Nanobody recognition of a thioesterase domain

The target is a thioesterase domain-containing protein from Actinomycetota, and the chain used here may be a single domain of it. Its site is a patch of β-strands with adjoining loops, where hydrophobic side chains lie among polar and charged ones. The binder is a nanobody.

Target sequence: MDNTDLSSGLIGMLGIRVVSVDADSCVLSWTTGPEHFQPVGITHGGVFCAAVETAASIAAGAWFGDRGQVVGTSNHTEFLRPVREGTMTATAIPVHRGRSQQLWDVAITDEQGRLVSTGRVRLANLPG

Starting nanobody: QVQLQESGGGLVQPGGSLRLSCAASGFYFDDYFMYWVRQAPEKGLEWVSVIFPVTGSTYYADSVKGRFTVSRDNAKNTLYLQMNSLKPEDAAQYYCAKNDGPGFSISNLVRGQGTQVTVSS

Structure prediction before any mutation:
């Protein structure tokens, strides 16, 4: 729990929780609503960016394991479906897991399983 | 009622090819992630491939990258898996699947009856 504790900082403020994690995936969930809205009244795209970054980072860390730490170096997130309220699920999928860097894609889906957002995160492996 | 019916399995020699098909009905096929998963005797279910709705992005297990290609034909509600350069370790029951309920997760799938792939010399 402590090494995947999301209760503080930005991710805690957004209400994002870990559903599951292993070396090959990470699943997060949150309920998006008015506290997540941009001024026009749909979920702010930055919330999806934060979920993408977090899911990829946790999954990459779990895969790299005892070998050291993992830090994100880029995040490209696309917004495919506007969302007001509802439960969102972010799932990280491995693309490349090498010695010095990793690449993970993240799919964000709504309660019906429809794709809301997708992103790609590059991460550096820091041995140690 | 969701129905998934796989076909195209059979016996091939190592290095051979097979094309699996999956006819889908009972749901709006275009909106869902579609998966291929497989199960060898006395082993757990292994994820093979997924193809996304909307974007058409495809992802593969490391063990099949470069040899297998997943595709979908939304007009025919059909999912395909082209399997090339088959190895004995690819022998398994292959299942077509869709996600069930919210989220994108291989642990929460609806799958068909499967089609058997056997690779032998």
């Amino acid at each position: 729990m402590d090494n995947t504790d999301l209760s503080s900082g930005l991710i805690g403020m957004l209400g994002i929780r870990v559903v599951s994690v292993d070396a090959d995936s990470c699943v997060l969930s949150w309920t998006t609503g008015p506290e997540h809205f941009q001024p026009v009244g749909i979920t702010h795209g930055g919330v999806f960016c934060a979920a993408v970054e977090t899911a990829a980072s946790i999954a990459a860390g779990a895969w790299f394991g005892d070998r050291g730490q993992v830090v994100g170096t880029s995040n490209h997130t696309e917004f495919l479906r506007p969302v007001r309220e509802g439960t969102m699920t972010a799932t990280a999928i491995p693309v490349h897991r090498g010695r010095s860097q990793q690449l993970w894609d993240v799919a964000i889906t709504d309660e019906q399983g429809r794709l809301v957002s997708t992103g790609r995160v590059r991460l550096a492996n820091l041995p140690g | 009622q969701v129905q998934l019916q796989e076909s195209g399995g059979g016996l091939v020699q190592p290095g051979g090819s097979l094309r699996l098909s999956c006819a889908a009905s009972g749901f709006y096929f275009d909106d869902y992630f579609m998966y291929w998963v497989r199960q060898a005797p006395e082993k757990g279910l292994e994820w093979v491939s997924v193809i996304f709705p909307v974007t058409g992005s495809t992802y593969y297990a490391d063990s099949v990258k470069g040899r297998f290609t997943v595709s979908r034909d939304n007009a025919k509600n059909t999912l395909y898996l082209q399997m090339n350069s088959l190895k004995p370790e690819d022998a398994a029951q292959y299942y077509c699947a869709k996600n069930d309920g919210p989220g994108f997760s291989i642990s929460n799938l609806v799958r068909g009856q499967g089609t058997q792939v056997t690779v032998s010399s």

None of these nanobodies has been made or assayed, so structures and binding effects alike are computed. Residues are numbered sequentially along each chain, not by an antibody scheme.

In the starting model, the binder's F33, F52, Y59 and F104 cover a surface formed by the target's T91, I93, D105, A107, T109 and L115, while the binder's P102 lies against the target's E111. Each round makes one mutation in the reference, the best design so far, and is judged against it.

In round 1, F104M is predicted to strengthen binding to the target greatly. The phenylalanine, in CDR3, rests on the target's strand residues T91 and I93, and methionine keeps both partners. A flexible, unbranched chain may fit these β-branched residues better than a rigid ring, though the contacts alone do not explain the gain. It comes despite the loss of a salt bridge from the binder's framework residue D62 to the target's R97. This variant becomes the reference.

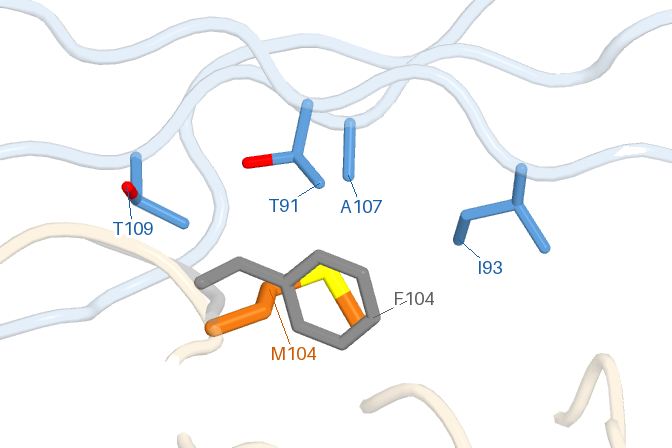
F104M beside the target's T91, I93, A107 and T109, with the old side chain gray, the new one orange and target residues blue. Throughout, dashed lines are the polar contacts of just the one model drawn; a bond that most other predictions lack is treated as absent in the text.

Round 2 brings D31A, and predicted binding suffers badly. In CDR1, D31 forms a salt bridge with the target's R81 and lies against its R114. Alanine still touches R114 but cannot pair with R81. The likely cost is the removal of a negative charge from beside two arginines, and the reference keeps D31.

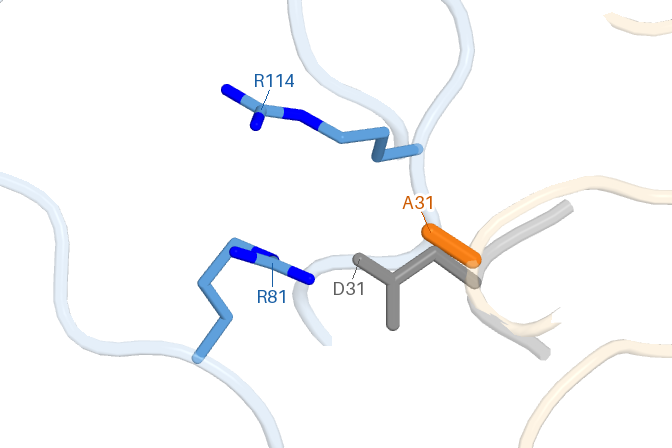
D31A with the target's R81 and R114.

Following P102K in round 3, the nanobody is expected to bind much less tightly. The CDR3 proline sits against the target's E111, whereas the lysine variant cannot be placed reliably on the target. A nearby glutamate is thus no guarantee that a positive charge helps. Proline restricts the backbone and may hold the loop in a useful shape, and it is retained.

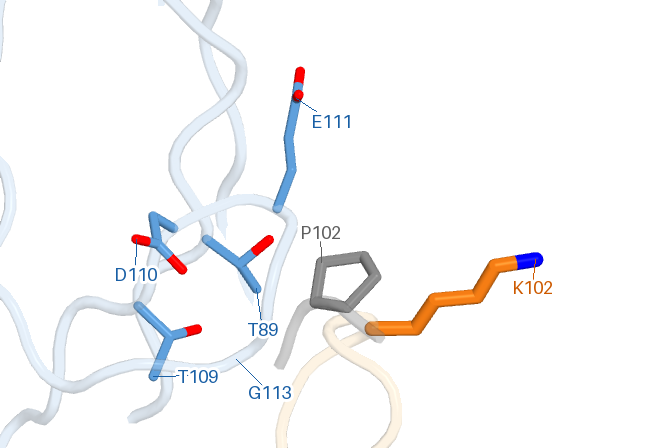
P102K with the target's T89, T109, D110, E111 and G113.

In round 4, F52S weakens modelled binding. The CDR2 ring covers the target's I93 and A107, a nonpolar spot on the strands, while serine finds no lasting partner. The binder's D31 and V54 gain contacts on the target's loops, but its F33, N99 and P102 lose theirs with the target's T109, G113 and E111, respectively. The rearrangement apparently fails to make up for the missing ring, and F52 stays.

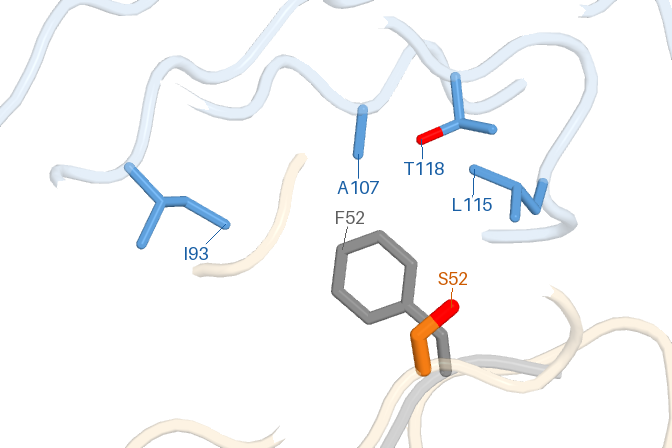
F52S with the target's I93, A107, L115 and T118.

With N99L in round 5, computed binding improves. The CDR3 asparagine makes a hydrogen bond to the backbone of the target's G113. Leucine instead lies against that glycine, and the binder's V54 gains a contact with the target's L80. Glycine leaves its backbone accessible, and covering it with a nonpolar group may be worth more than a hydrogen bond that competes with water. L99 joins M104 in the reference.

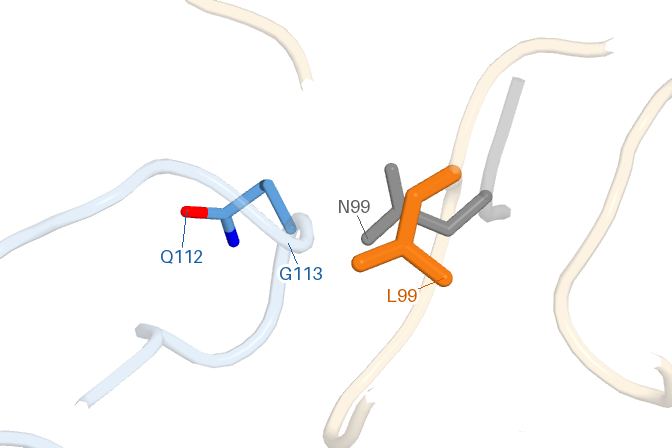
N99L with the target's Q112 and G113.

After F52V in round 6, the nanobody is predicted to hold the target far less tightly. Valine gives up the ring's contacts with the target's I93 and A107 and only grazes L115, and the binder's V54 parts from the target's L80. Hydrophobic character alone seems insufficient without the reach of phenylalanine. The contacts do not settle why valine costs more than serine did. The reference is unchanged.

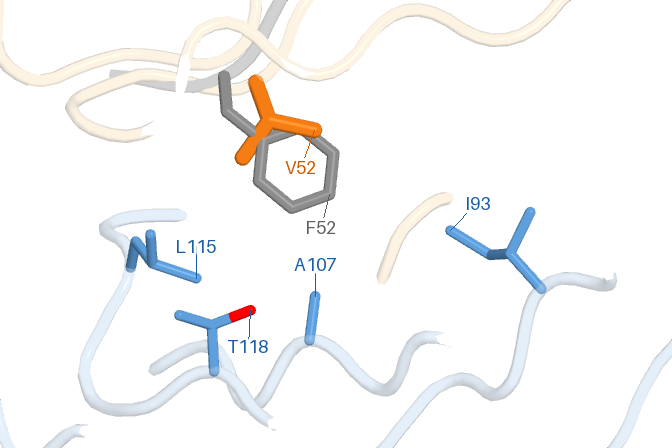
F52V with the target's I93, A107, L115 and T118.

In round 7, D100N leaves predicted binding about the same. Both aspartate and asparagine at this CDR3 position merely brush the target's Q112. Unlike D31, this acid has no salt bridge to the target to lose, which may be why its charge matters little. The reference retains D100.

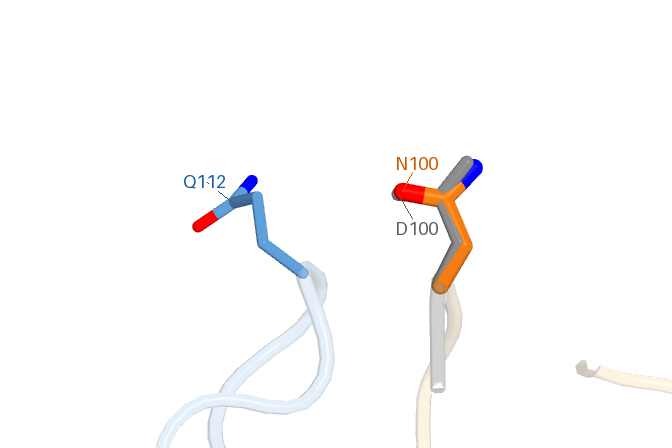
D100N with the target's Q112.

Round 8 introduces P102S, and modelled binding suffers severely. Serine preserves the contact with the target's E111 and adds hydrogen bonds, one to the target's T89 and one through backbone to T109. A longer list of contacts therefore need not mean a better design. As with lysine, a plausible cost is the loss of proline's restraint on CDR3, and the mutation is dropped.

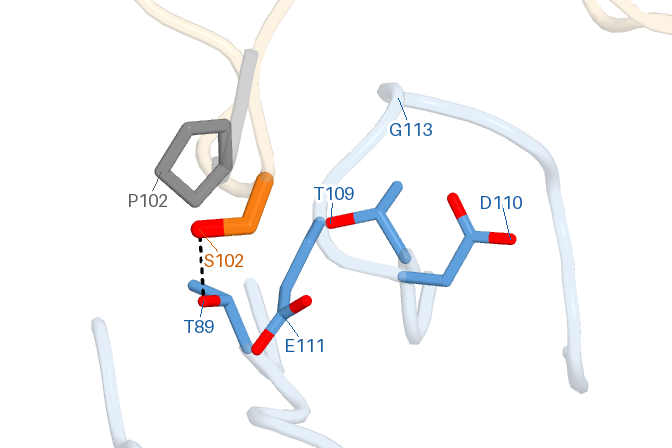
P102S with the target's T89, T109, D110, E111 and G113.

Following P53L in round 9, much weaker binding is expected. This CDR2 proline rests on the target's loop residue L115. The leucine variant has no dependable bound arrangement, so its contacts cannot be read. The larger side chain may crowd L115, or the freer backbone may unsettle the neighbouring F52 of the binder. P53 remains.

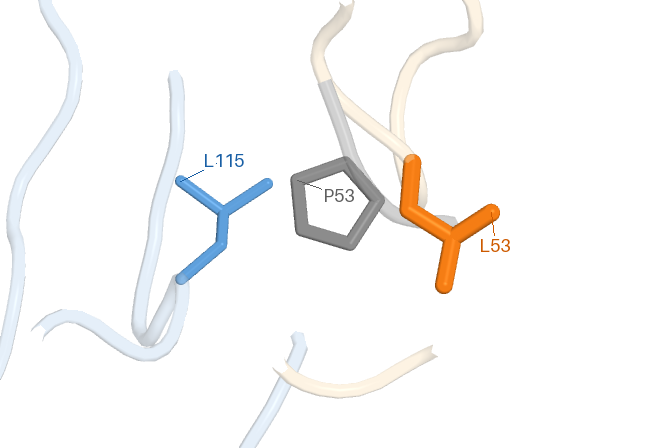
P53L with the target's L115, the variant laid onto the earlier design's pose.

In round 10, Y59G sharply weakens computed binding. The CDR2 tyrosine lies across the target's I93 and D105 and forms a hydrogen bond with D105, while glycine scarcely reaches I93. The nanobody shifts, gaining contacts from Y28 and D31 to the target's R114 and from D31 to L115. It loses those from F33 to the target's L115 and from V54 to L80, along with a backbone hydrogen bond from G101 to the target's G113. Tyrosine appears to help position the whole binder, and it is kept.

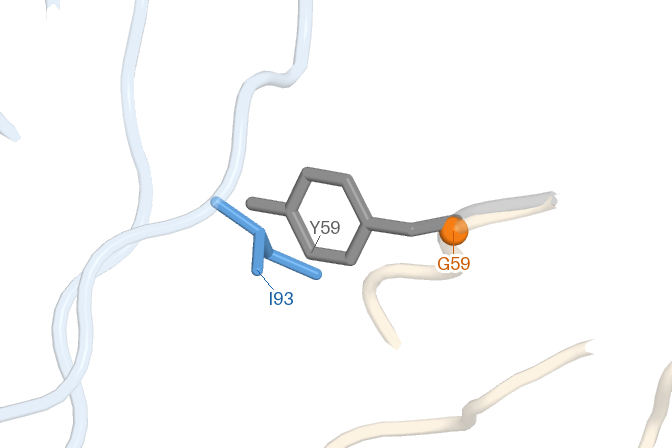
Y59G with the target's I93, the old binder laid onto the new pose.

With F33S in round 11, predicted binding suffers heavily. The CDR1 ring touches the target's T109, G113 and L115, and serine holds on to none of them. The binder's D31 and F52 gain contacts with L115, and its Y32 with G113. However, the backbone hydrogen bond between its G101 and the target's G113 disappears, as does the contact between P102 and the target's E111. A small polar group probably leaves this surface poorly covered, and the reference stands.

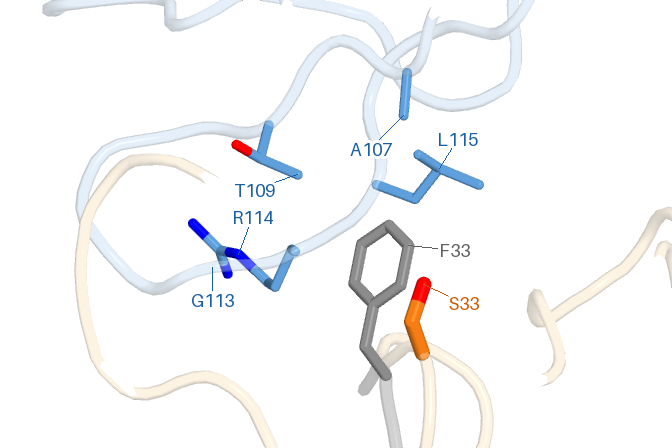
F33S with the target's A107, T109, G113, R114 and L115.

After Y59M in round 12, the nanobody is expected to bind less tightly. Methionine maintains contact with the target's I93 but not with D105. The binder again shifts toward the target's R114, and its D31 now pairs with that arginine in place of R81, while its F33 and V54 leave the target's L115 and L80. The smaller penalty than with glycine suggests that covering I93 supplies part of tyrosine's value, and engaging D105 another part. Y59 stays.

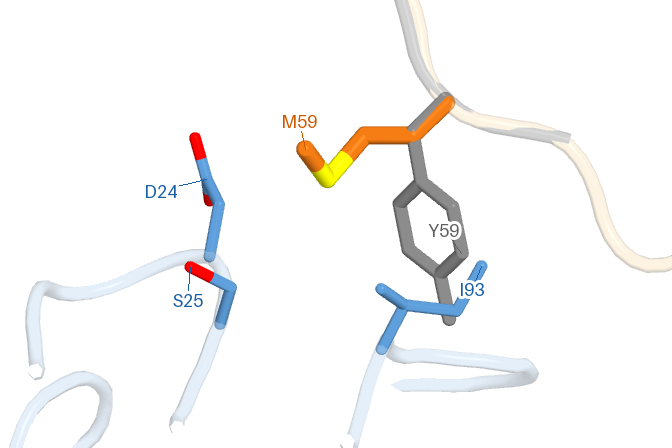
Y59M with the target's D24, S25 and I93, the old binder laid onto the new pose.

In round 13, P102K, now made in a reference carrying L99, greatly weakens predicted binding. Proline's contact with the target's E111 once more gives way to a model with no trustworthy placement. The change at position 99 has not made lysine acceptable, which fits a need for proline's backbone shape. The mutation is set aside.

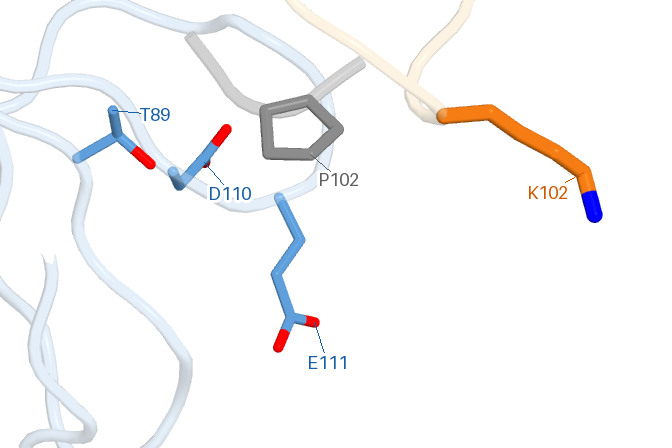
P102K with the target's T89, D110 and E111, the variant laid onto the earlier design's pose.

Round 14 makes L99Y, and computed binding suffers greatly. Leucine fits against the target's G113, but where the tyrosine variant sits is uncertain. Since asparagine and leucine are of similar size and both are accommodated, the space beside this loop may be too small for an aromatic ring. The reference keeps L99.

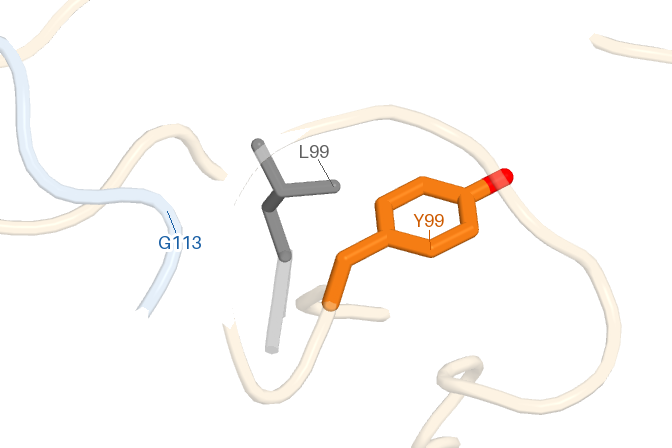
L99Y with the target's G113, the variant laid onto the earlier design's pose.

Following F33I in round 15, the nanobody is predicted to bind more tightly. Where phenylalanine presses on the target's T109, G113 and L115, isoleucine only skims A107, T109 and L115. Around it, the binder's D31 gains a backbone-to-backbone hydrogen bond with the target's L115, F52 also reaches L115, and Y32 meets G113, although P102 leaves the target's E111.

The same gains accompany F33S, so they cannot explain the result alone. Isoleucine may be compact enough to let its neighbours approach while still supplying nonpolar bulk that serine lacks. I33 is carried forward with L99 and M104.

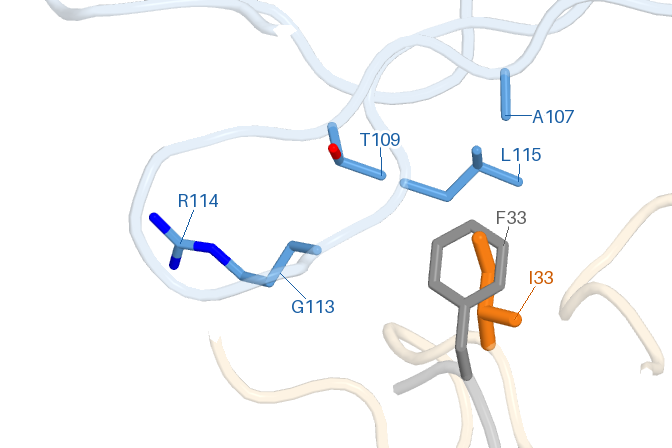
F33I with the target's A107, T109, G113, R114 and L115.

In round 16, Y32N weakens modelled binding. In the new reference, this CDR1 tyrosine lies along the target's G113 and R114, whereas asparagine makes no persistent contact. The binder's D31 also loses its contact with R114 and its backbone hydrogen bond to L115, and F52 comes away from the target's I93. The ring seems both to cover the loop and to steady nearby residues, and it is retained.

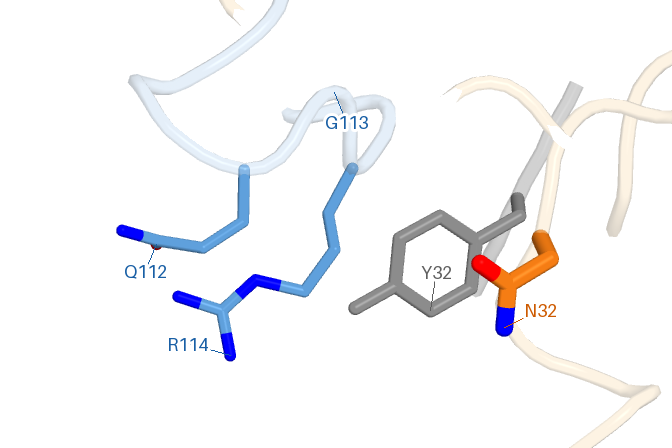
Y32N with the target's Q112, G113 and R114.

With K98I in round 17, predicted binding suffers markedly. Lysine, at the base of CDR3, makes only glancing contact with the target's Q112, and isoleucine has no stable partner on the target. So small a change in contacts does not explain so large an effect. Lysine may support the binder's own loop structure, and it stays.

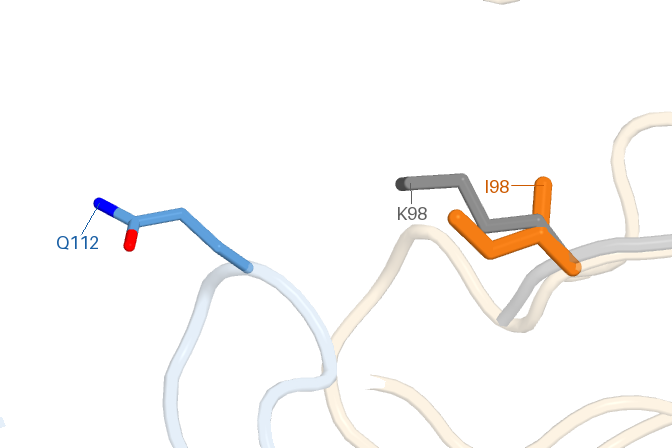
K98I with the target's Q112.

The best design overall is the reference from round 15, which carries F33I, N99L and F104M. It is predicted to bind far better than the starting nanobody, and its interface is modelled with confidence.

Final nanobody: QVQLQESGGGLVQPGGSLRLSCAASGFYFDDYIMYWVRQAPEKGLEWVSVIFPVTGSTYYADSVKGRFTVSRDNAKNTLYLQMNSLKPEDAAQYYCAKLDGPGMSISNLVRGQGTQVTVSS

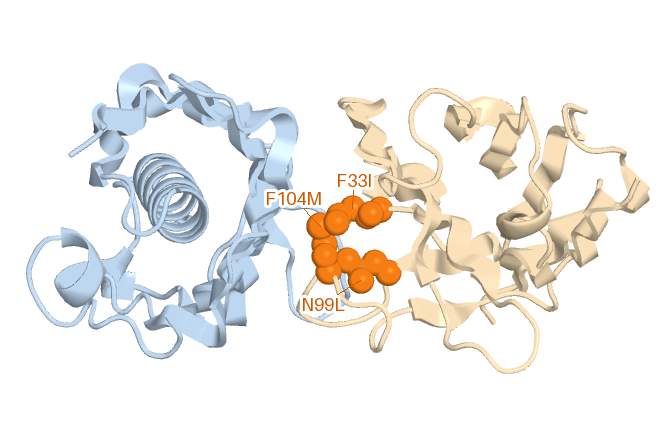
The final complex, with the target pale blue, the binder pale orange and the side chains that differ from the start as orange spheres.

On the target's strands, the predictions favor nonpolar side chains of particular shapes. The binder's F52 spans the target's I93, A107 and T118 and extends to L115. Y59 offers a ring for the target's I93 and a hydrogen bond for D105, and the flexible M104 suits T91 and I93 better than phenylalanine does. At binder position 33, the medium-sized isoleucine is preferred to both phenylalanine and serine.

On the loops, the predictions favor an acid at binder position 31 for the target's R81, a tyrosine at 32 along G113 and R114, and a leucine at 99 against G113. The binder's P53 and V54 add nonpolar contacts with the target's L115 and L80. Its P102 and K98 are best kept although they touch the target little, while position 100 accepts aspartate or asparagine.

The changes to avoid, by these predictions, are removing the rings at binder positions 32, 52 and 59, stripping the acid from 31, putting a bulky ring at 99, and replacing the prolines at 53 and 102, even where the substitute offers extra hydrogen bonds or a complementary charge.